# Notebook: a nanobody against a bacterial phosphonoacetate hydrolase

The target is phosphonoacetate hydrolase from Bacteria; the chain shown may be one domain of it. The binder is a nanobody.

Target sequence: MNAAPACPQCSMENTYPDGALYVCADCGHEWSKAVGIDTASDPESSVVRDANGNVLSDGDSVVLAKDLRVKGSSITLKMGTRVKNIRIVGGDHEIDCKTDAGSFMLKACFLKKA

Starting binder sequence: QVQLVESGGGLVQAGDSLTLSCAASGRISSNDNVGWFRQHPGKEREFVASINWRYGTTYYADSVKGRFTISRDDVKNMVYLQMNSLKPEDTAVYYCAAVDNRYVDDDPDDDYYWGQGTQVTVSS

Here is the predicted structure of the unmutated complex.
């Protein structure tokens, strides 16, 4: 019988105890058995944070923390460019936004909440 | 999703012209920029040229403007790089690449689909 909890990272039930830790056989995530139950693993535990750790939400304004390249082009978006009314989306580029220059997908780690 | 195969590389003399071709298998998205990077010996890949699949907008590195022309055939899913007035410094492995043009970050190699590369050698 498996009494171990579901993996907080991937929510799969294929977990097992290993000493003081649980280990997920599917994704390899390890977490403590006994200390703190702050590993409540819901999908929103991947809350999107800016470069300073501030939570980002739909409708926020941000600025670029560094110069960034529009991929597959010679275009650079300059540090300090303001982007308004962001949308949080899934995936590697968490921020969807629309500007006069077009629609872009940005990584939150390169942004600062305005 | 998309696989890219380059052809047309080879050995040429300075001043010659050469056309590279890139065949895409699979779907090219209308949001994709599709084009070419090159890697000189001992250096990182650098952008050469690309074309936006939907609008046909072209982008060129400064080092190739006026000498190289990118074009596409969206019926055959082909991208072409016409290279004129070739110089020894154009010697490199040329890679076809595709990427969603909405992606913005600081990593020139991430999120691209890459071909396997074709060697272009320009002798003086």
């Amino acid at each position: 019988m498996n009494a171990a909890p579901a993996c907080p990272q991937c929510s799969m039930e294929n977990t097992y105890p290993d000493g003081a830790l649980y280990v997920c056989a599917d994704c390899g995530h390890e977490w403590s058995k006994a200390v703190g139950i702050d590993t409540a693993s819901d999908p929103e535990s991947s809350v999107v944070r800016d470069a300073n750790g501030n939570v980002l939400s739909d409708g926020d304004s941000v600025v670029l923390a560094k110069d960034l390249r529009v991929k597959g082009s010679s275009i650079t978006l300059k540090m300090g460019t303001r982007v308004k009314n962001i949308r949080i989306v899934g995936g590697d580029h968490e921020i969807d936004c629309k500007t006069d220059a077009g629609s872009f997908m940005l990584k939150a780690c390169f942004l600062k909440k305005a | 999703q998309v696989q890219l195969v380059e052809s047309g590389g080879g050995l040429v003399q300075a001043g010659d012209s050469l056309t590279l071709s890139c065949a895409a298998s699979g779907r090219i998205s209308s949001n994709d920029n599709v084009g070419w990077f090159r890697q000189h010996p001992g250096k990182e890949r650098e952008f050469v040229a690309s074309i936006n699949w939907r609008y046909g907008t072209t982008y060129y590195a400064d080092s190739v403007k006026g000498r190289f022309t990118i074009s596409r055939d969206d019926v055959k899913n082909m991208v072409y790089l016409q290279m004129n007035s070739l110089k020894p410094e154009d010697t490199a492995v040329y890679y076809c690449a595709a990427v969603d043009n909405r992606y913005v970050d600081d990593d020139p190699d991430d999120d691209y689909y890459w071909g396997q590369g074709t060697q272009v050698t320009v002798s003086s």

Every structure and every binding outcome below is computed; nothing here has been measured. Residue numbers run sequentially along each chain, so the binder's do not follow an antibody numbering scheme.

## The site

The target surface mixes three characters. Positive charge comes from K66, R69, K71 and K107. Greasy side chains come from L68, V70, I75, L77, F104, M105, L106 and F110. Between them lies a small, polar stretch, G72, S73 and S74.

In the starting model, the binder's CDR3 covers most of this. V104 sits among the greasy residues, while D105, D106 and D111 form salt bridges with target lysines. N33 in CDR1, S50 and Y59 in CDR2, and F47 in the framework cover the G72 to I75 side. The starting binder is the first incumbent.

## Trial 1: N33P and Y112M

N33P plus Y112M vs. the incumbent (predicted binding): a large advantage to the incumbent, which stays. In the incumbent, the N33 side chain (CDR1) hydrogen-bonds to the backbone of target K71 and G72. Y112 (CDR3) lies against the same two residues and bonds to the G72 backbone through its side chain. The variant gives no reliable model. Neither proline nor methionine can replace those side-chain hydrogen bonds, a likely reason, though the two substitutions are not separated.

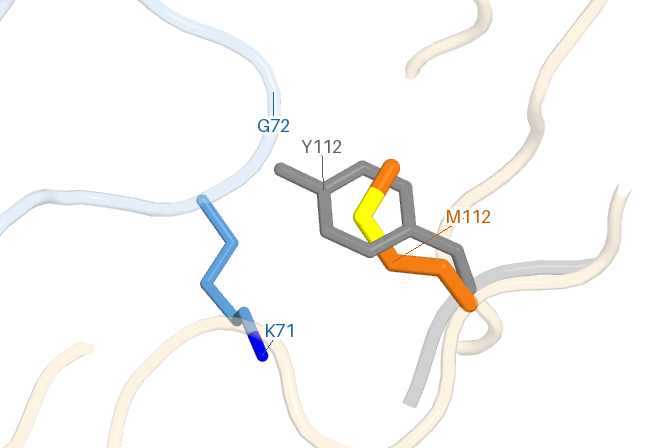
Close-up of Y112M near target K71 and G72, with the old side chain in gray, the new one in orange and the target's residues in blue. Only one of the repeated predictions is pictured each time, with dashes for its possible hydrogen bonds; the text goes by what most predictions agree on, which may be fewer bonds.

## Trial 2: D105A and D106N

With D105A and D106N, the predicted association of this binder with the target seems to deteriorate badly, and the incumbent stays. Both positions are in CDR3. D105 forms a salt bridge with target K71 and a hydrogen bond to H93; D106 forms a salt bridge with K66 and touches F110. The variant's placement cannot be trusted in detail. Both substitutions remove a negative charge facing a lysine, which probably hurts, but their shares are unknown.

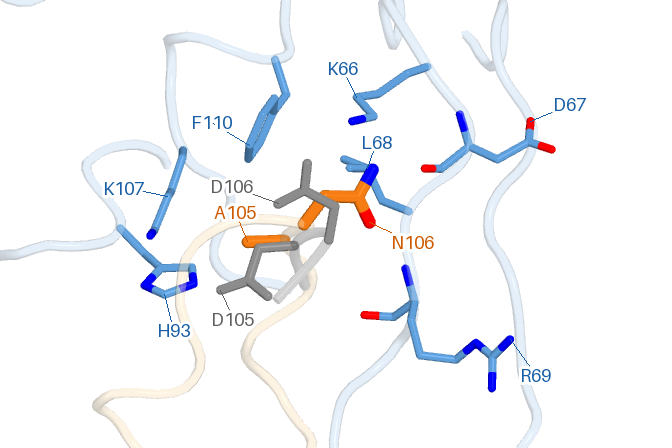
Close-up of D105A and D106N, with target residues including K66, H93, K107 and F110.

## Trial 3: V104I and Y112N

V104I combined with Y112N is predicted to be unfavorable for binding, by a plain margin; the incumbent stays. V104, in CDR3, nestles among target L68, V70, L77, F104 and L106, and its backbone pairs with that of M105. Y112 again covers K71 and G72. The new pose is too uncertain to read. Isoleucine keeps the greasy character at 104, whereas asparagine gives up the aromatic ring at 112, so the second change is the likelier suspect, not a proven one.

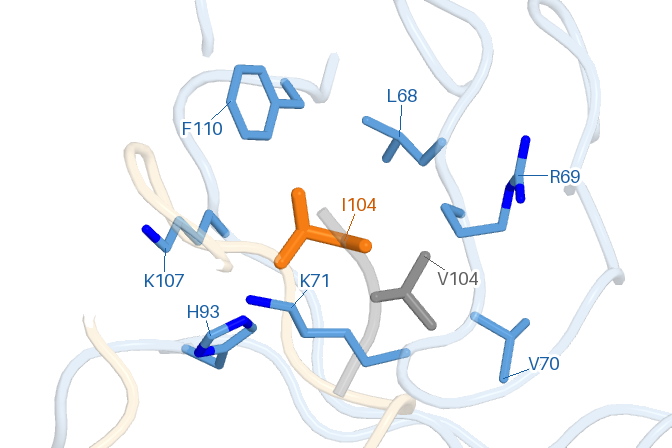
Close-up of V104I, with target residues including L68, V70, K71 and F110.

## Trial 4: R102P

Under R102P, the predicted affinity of this binder moves sharply downward, and the incumbent stays. R102, in CDR3, rests on target S103, F104 and M105 and shares a backbone-to-backbone hydrogen bond with M105. No dependable pose emerges for P102. Proline's rigid ring restricts the backbone, which may disturb that pairing.

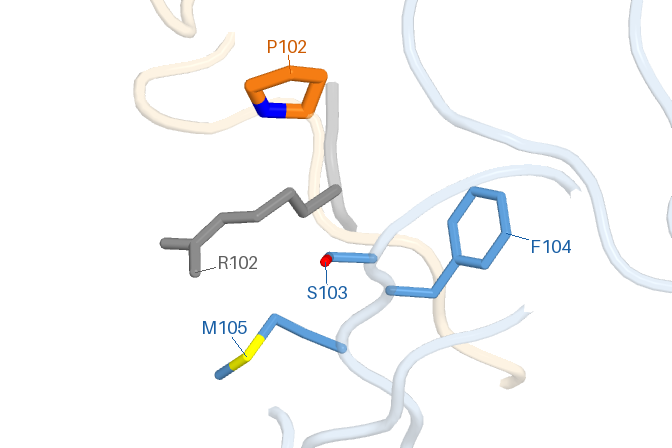
Close-up of R102P beside target S103, F104 and M105.

## Trial 5: Y59E and D100A

Y59E plus D100A vs. the incumbent (predicted binding): a large advantage to the incumbent, which is kept. Y59, in CDR2, lies against target S73 and I75. D100, in CDR3, only grazes K71. The model does not commit to a placement for the variant. Glutamate swaps an aromatic ring for a charge beside greasy I75, a plausible cost, but this pair alone cannot say which substitution matters.

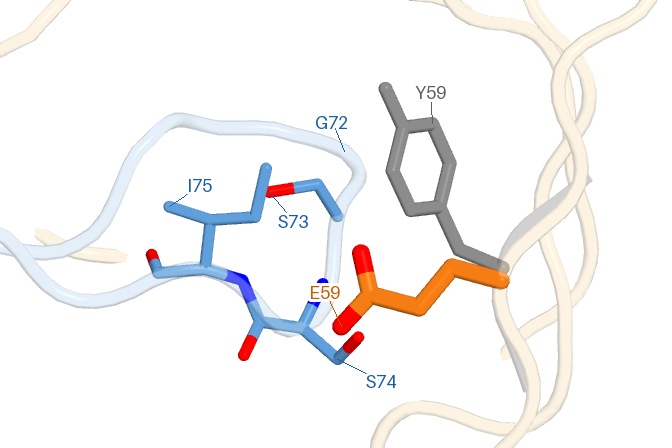
Close-up of Y59E near target G72, S73, S74 and I75.

## Trial 6: Y59K

With Y59K alone, the predicted association with the target seems to deteriorate by a large margin; the incumbent stays. The tyrosine's contacts with target S73 and I75 are again at stake, and again the modelled pose is unreliable. Lysine carries the opposite charge to glutamate, yet does no better than the previous pair. Loss of the aromatic ring is the simplest reading that fits both.

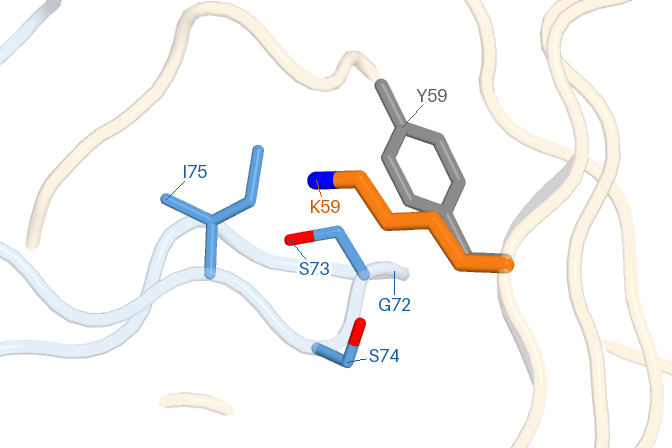
Close-up of Y59K near target G72, S73, S74 and I75.

## Trial 7: N33F

N33F is predicted to be strongly unfavorable for binding, so N33 remains in the incumbent. This CDR1 side chain hydrogen-bonds to the backbone of target K71 and G72. What F33 does instead is unclear, since its pose is not trustworthy. Phenylalanine is bulkier and has no polar group with which to restore those bonds, a likely reason for the drop.

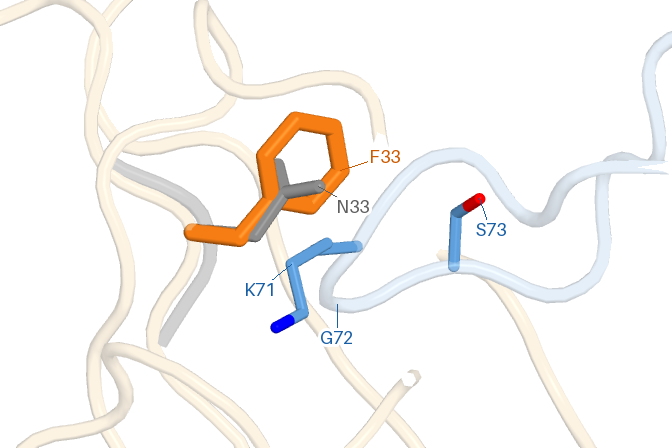
Close-up of N33F near target K71, G72 and S73.

## Trial 8: S50L

Under S50L, the predicted affinity moves far downward, and the incumbent stands. S50, in CDR2, uses its small side chain to hydrogen-bond to the backbone of target G72. The model offers no firm position for L50. Leucine is larger and cannot make that bond, which probably explains the loss.

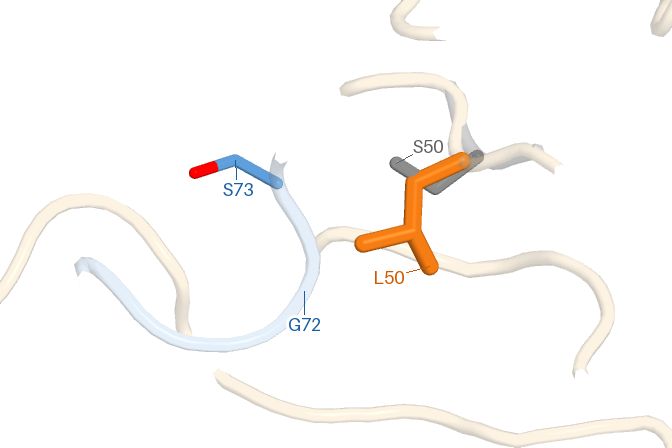
Close-up of S50L near target G72 and S73.

## Trial 9: D100Q

D100Q vs. the incumbent (predicted binding): a large advantage to the incumbent, which stays. In CDR3, D100 comes only marginally near target K71, and the variant's pose is not reliable. So slight a contact does not account for so large a drop. The result does show that a change at 100 can be costly by itself, which leaves the blame in the Y59E and D100A pair open.

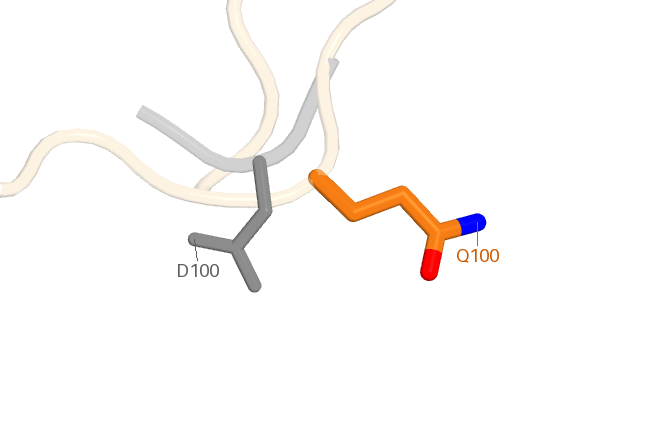
Close-up of D100Q, with no target residue close enough to be drawn.

## Trial 10: V104I

With V104I alone, the predicted association seems to improve, and I104 is carried forward in a new incumbent. The residue still sits among target L68, V70, F104 and L106, and keeps its backbone pairing with M105. It gains F110 and a backbone hydrogen bond to H93, while giving up L77. Elsewhere, P108 now touches R69 and F47 reaches G72, though Y103 loses its backbone bond with K71. The slightly larger greasy side chain probably fills this pocket better. Seen beside the earlier V104I and Y112N pair, this points to Y112N as the harmful partner.

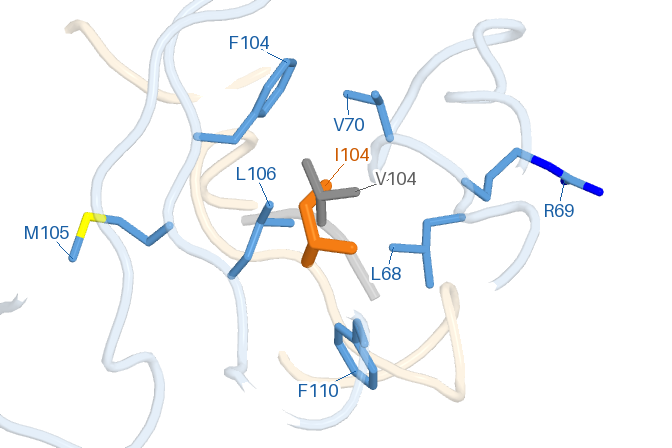
Close-up of V104I, with target residues including L68, V70, F104, L106 and F110.

## Trial 11: N101A and D109Y

N101A with D109Y is predicted to be favorable for binding, and both substitutions join I104 in the incumbent. Both positions are in CDR3. Residue 101 stays at the fringe of target V70, K71 and F104 before and after, and residue 109 has no lasting target contact in either form. The contacts therefore do not explain the gain, and it cannot be divided between the two.

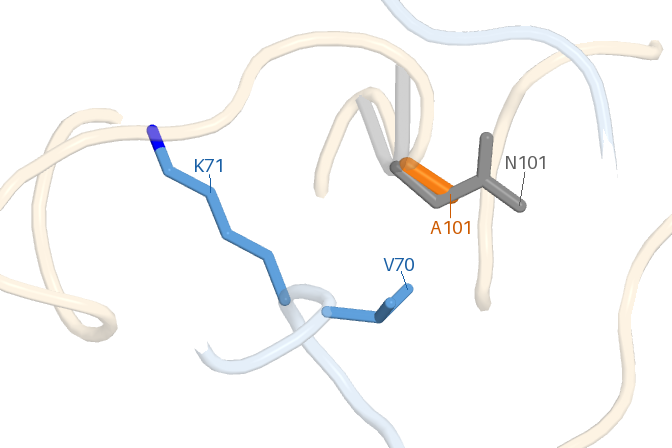
Close-up of N101A near target V70 and K71.

## Trial 12: R102F and D110Q

Under R102F and D110Q, the predicted affinity does not clearly move; the incumbent stays, with R102 and D110. F102 keeps the backbone pairing with target M105 and adds contact with S103, F104 and M105. Against that, residue 110 loses its backbone hydrogen bond to K71, and D111 loses its salt bridge with the same lysine. Gains and losses may simply cancel.

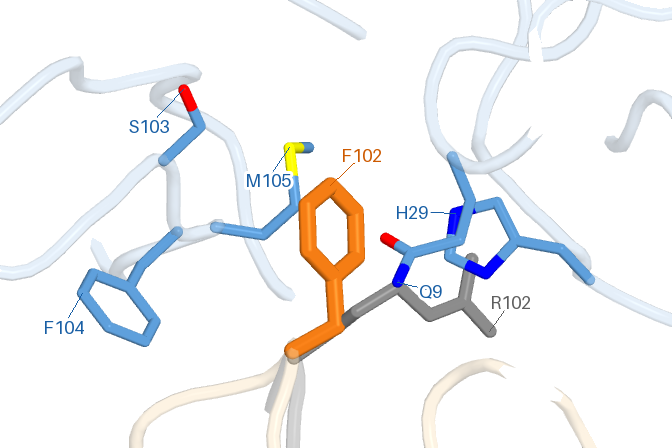
Close-up of R102F, with target residues including S103, F104 and M105.

## Trial 13: I104W

I104W vs. the incumbent (predicted binding): a large advantage to the incumbent, which keeps I104. Tryptophan still reaches target L68, V70, F104 and L106, and adds L77 and T99. It loses F110 and the backbone bond to H93, and neighboring D105 loses its salt bridges with K71 and K107. The side chain is probably too large for this spot, at the expense of the charged contacts next door.

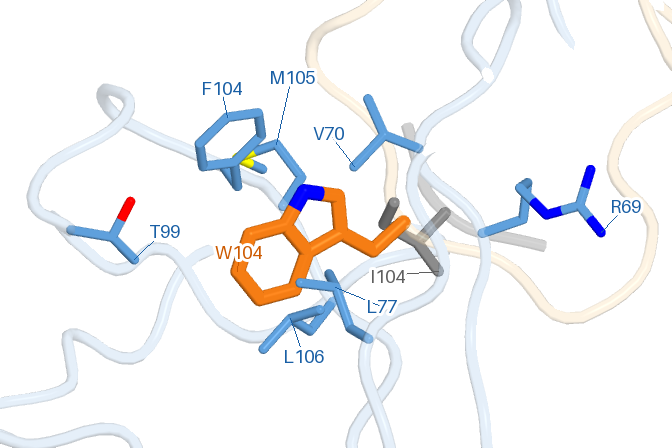
Close-up of I104W, with target residues including V70, L77, T99, F104 and L106.

## Trial 14: Y103T

With Y103T, the predicted association seems to deteriorate greatly, and Y103 stays. This CDR3 tyrosine lies against target H93 and M105; threonine keeps only H93. The salt bridges from D105 to K107 and from D111 to K71 also disappear. Threonine is smaller and has no aromatic ring, so it likely covers too little surface here.

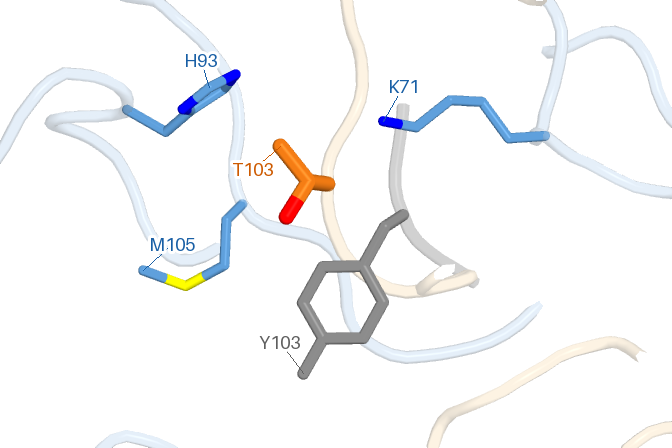
Close-up of Y103T near target K71, H93 and M105.

## Trial 15: V99D and R102V

V99D together with R102V is predicted to be strongly unfavorable for binding; the incumbent is unchanged. In CDR3, V99 touches target K71, and R102 contributes its backbone pairing with M105. The variant has no dependable pose. An aspartate near a lysine might have been expected to help, so the known contacts give no clear reason, and the two substitutions remain entangled.

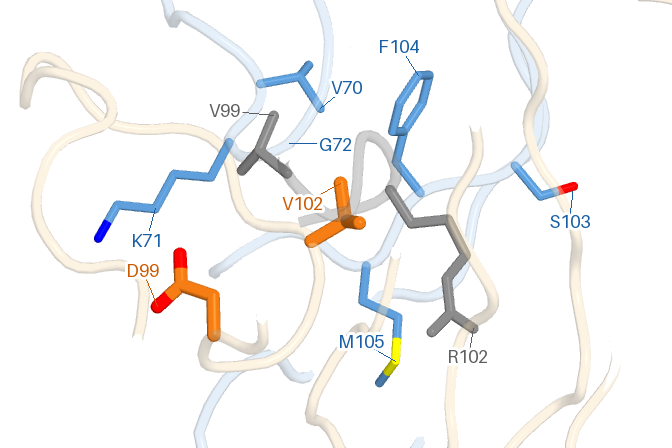
Close-up of V99D and R102V, with target residues including K71, S103, F104 and M105.

## Trial 16: P108L

Under P108L, the predicted affinity moves plainly downward, and P108 stays. This CDR3 proline lies against target R69. Leucine is also greasy, yet holds no steady contact with the target. The lost R69 contact is the likely cost.

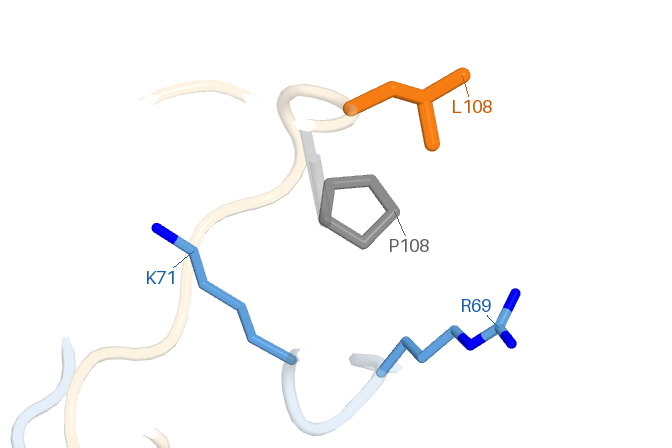
Close-up of P108L near target R69 and K71.

## Trial 17: P108R

P108R vs. the incumbent (predicted binding): a plain advantage to the incumbent, which stays. Arginine, like leucine, loses target R69. I104 trades F110 for L77, and D110 loses its backbone bond to K71, while D106 and D111 gain contacts with K66 and K71. Like charges at R108 and R69 may add to the problem, but the lost R69 contact is what both replacements share.

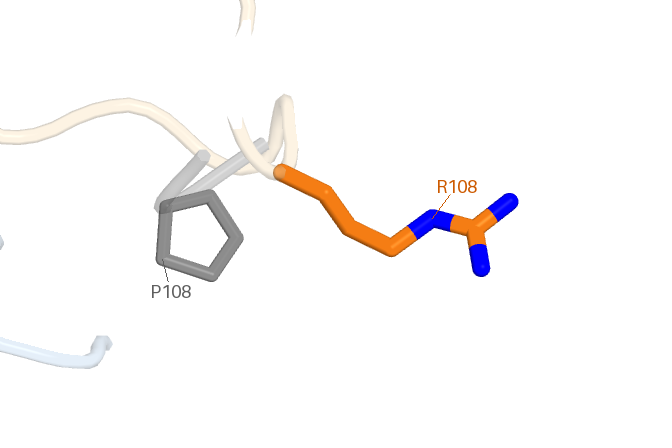
Close-up of P108R, with no target residue close enough to be drawn.

## Trial 18: R102T and I104M

With R102T and I104M, the predicted association seems to deteriorate by a plain margin, so the incumbent stays. T102 keeps the backbone pairing with target M105 and also touches its side. M104 keeps its backbone bonds to H93 and M105 but exchanges F110 for L77, and D105 loses its salt bridge with K107. Methionine's flexible, unbranched chain may suit the pocket less well than isoleucine, though the pair does not isolate it.

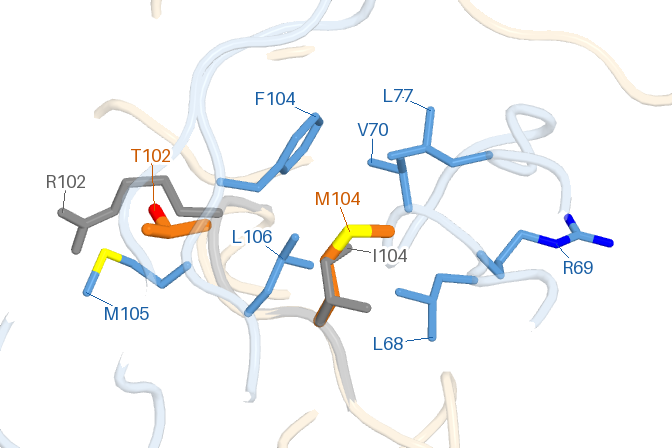
Close-up of R102T and I104M, with target residues including L68, V70, L77, F104 and M105.

## The final binder

The overall best is the incumbent from the N101A and D109Y trial. It carries V104I, N101A and D109Y, and is predicted to bind far better than the starting binder.

Final binder sequence: QVQLVESGGGLVQAGDSLTLSCAASGRISSNDNVGWFRQHPGKEREFVASINWRYGTTYYADSVKGRFTISRDDVKNMVYLQMNSLKPEDTAVYYCAAVDARYIDDDPYDDYYWGQGTQVTVSS

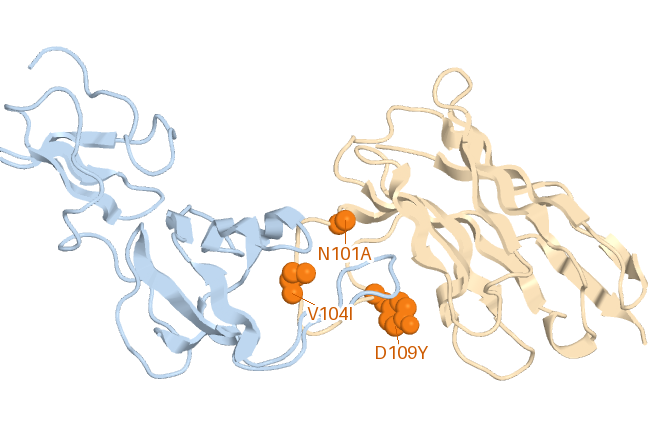
The whole final complex, with the target in pale blue, the binder in pale orange, and the side chains that differ from the start as orange spheres.

## What this target wants from a binder

The predictions favor a CDR3 that puts a greasy, branched, medium-sized side chain at 104, among target L68, V70, F104, L106 and F110. Isoleucine beats valine there; tryptophan appears too large, and methionine fares worse only in company with R102T.

Beside it, they favor aspartates at 105 and 106, facing K71, K107 and K66. Removing both charges is costly, though neither has been tested alone.

Aromatic side chains suit 59 and 103, where the replacements tried lose heavily. Y112 also looks valuable, but the evidence comes from paired substitutions. Near G72, the binder needs modest polar side chains that can hydrogen-bond to the target's backbone: N33 and S50. Greasy replacements there are best avoided.

P108 is worth keeping for its contact with R69. Position 102 seems to tolerate different side chains as long as the backbone pairing with M105 survives, so proline is a poor choice. D100 should stay too, for reasons the contacts do not reveal. The benefit of N101A with D109Y is equally unexplained, and is best treated as belonging to the pair.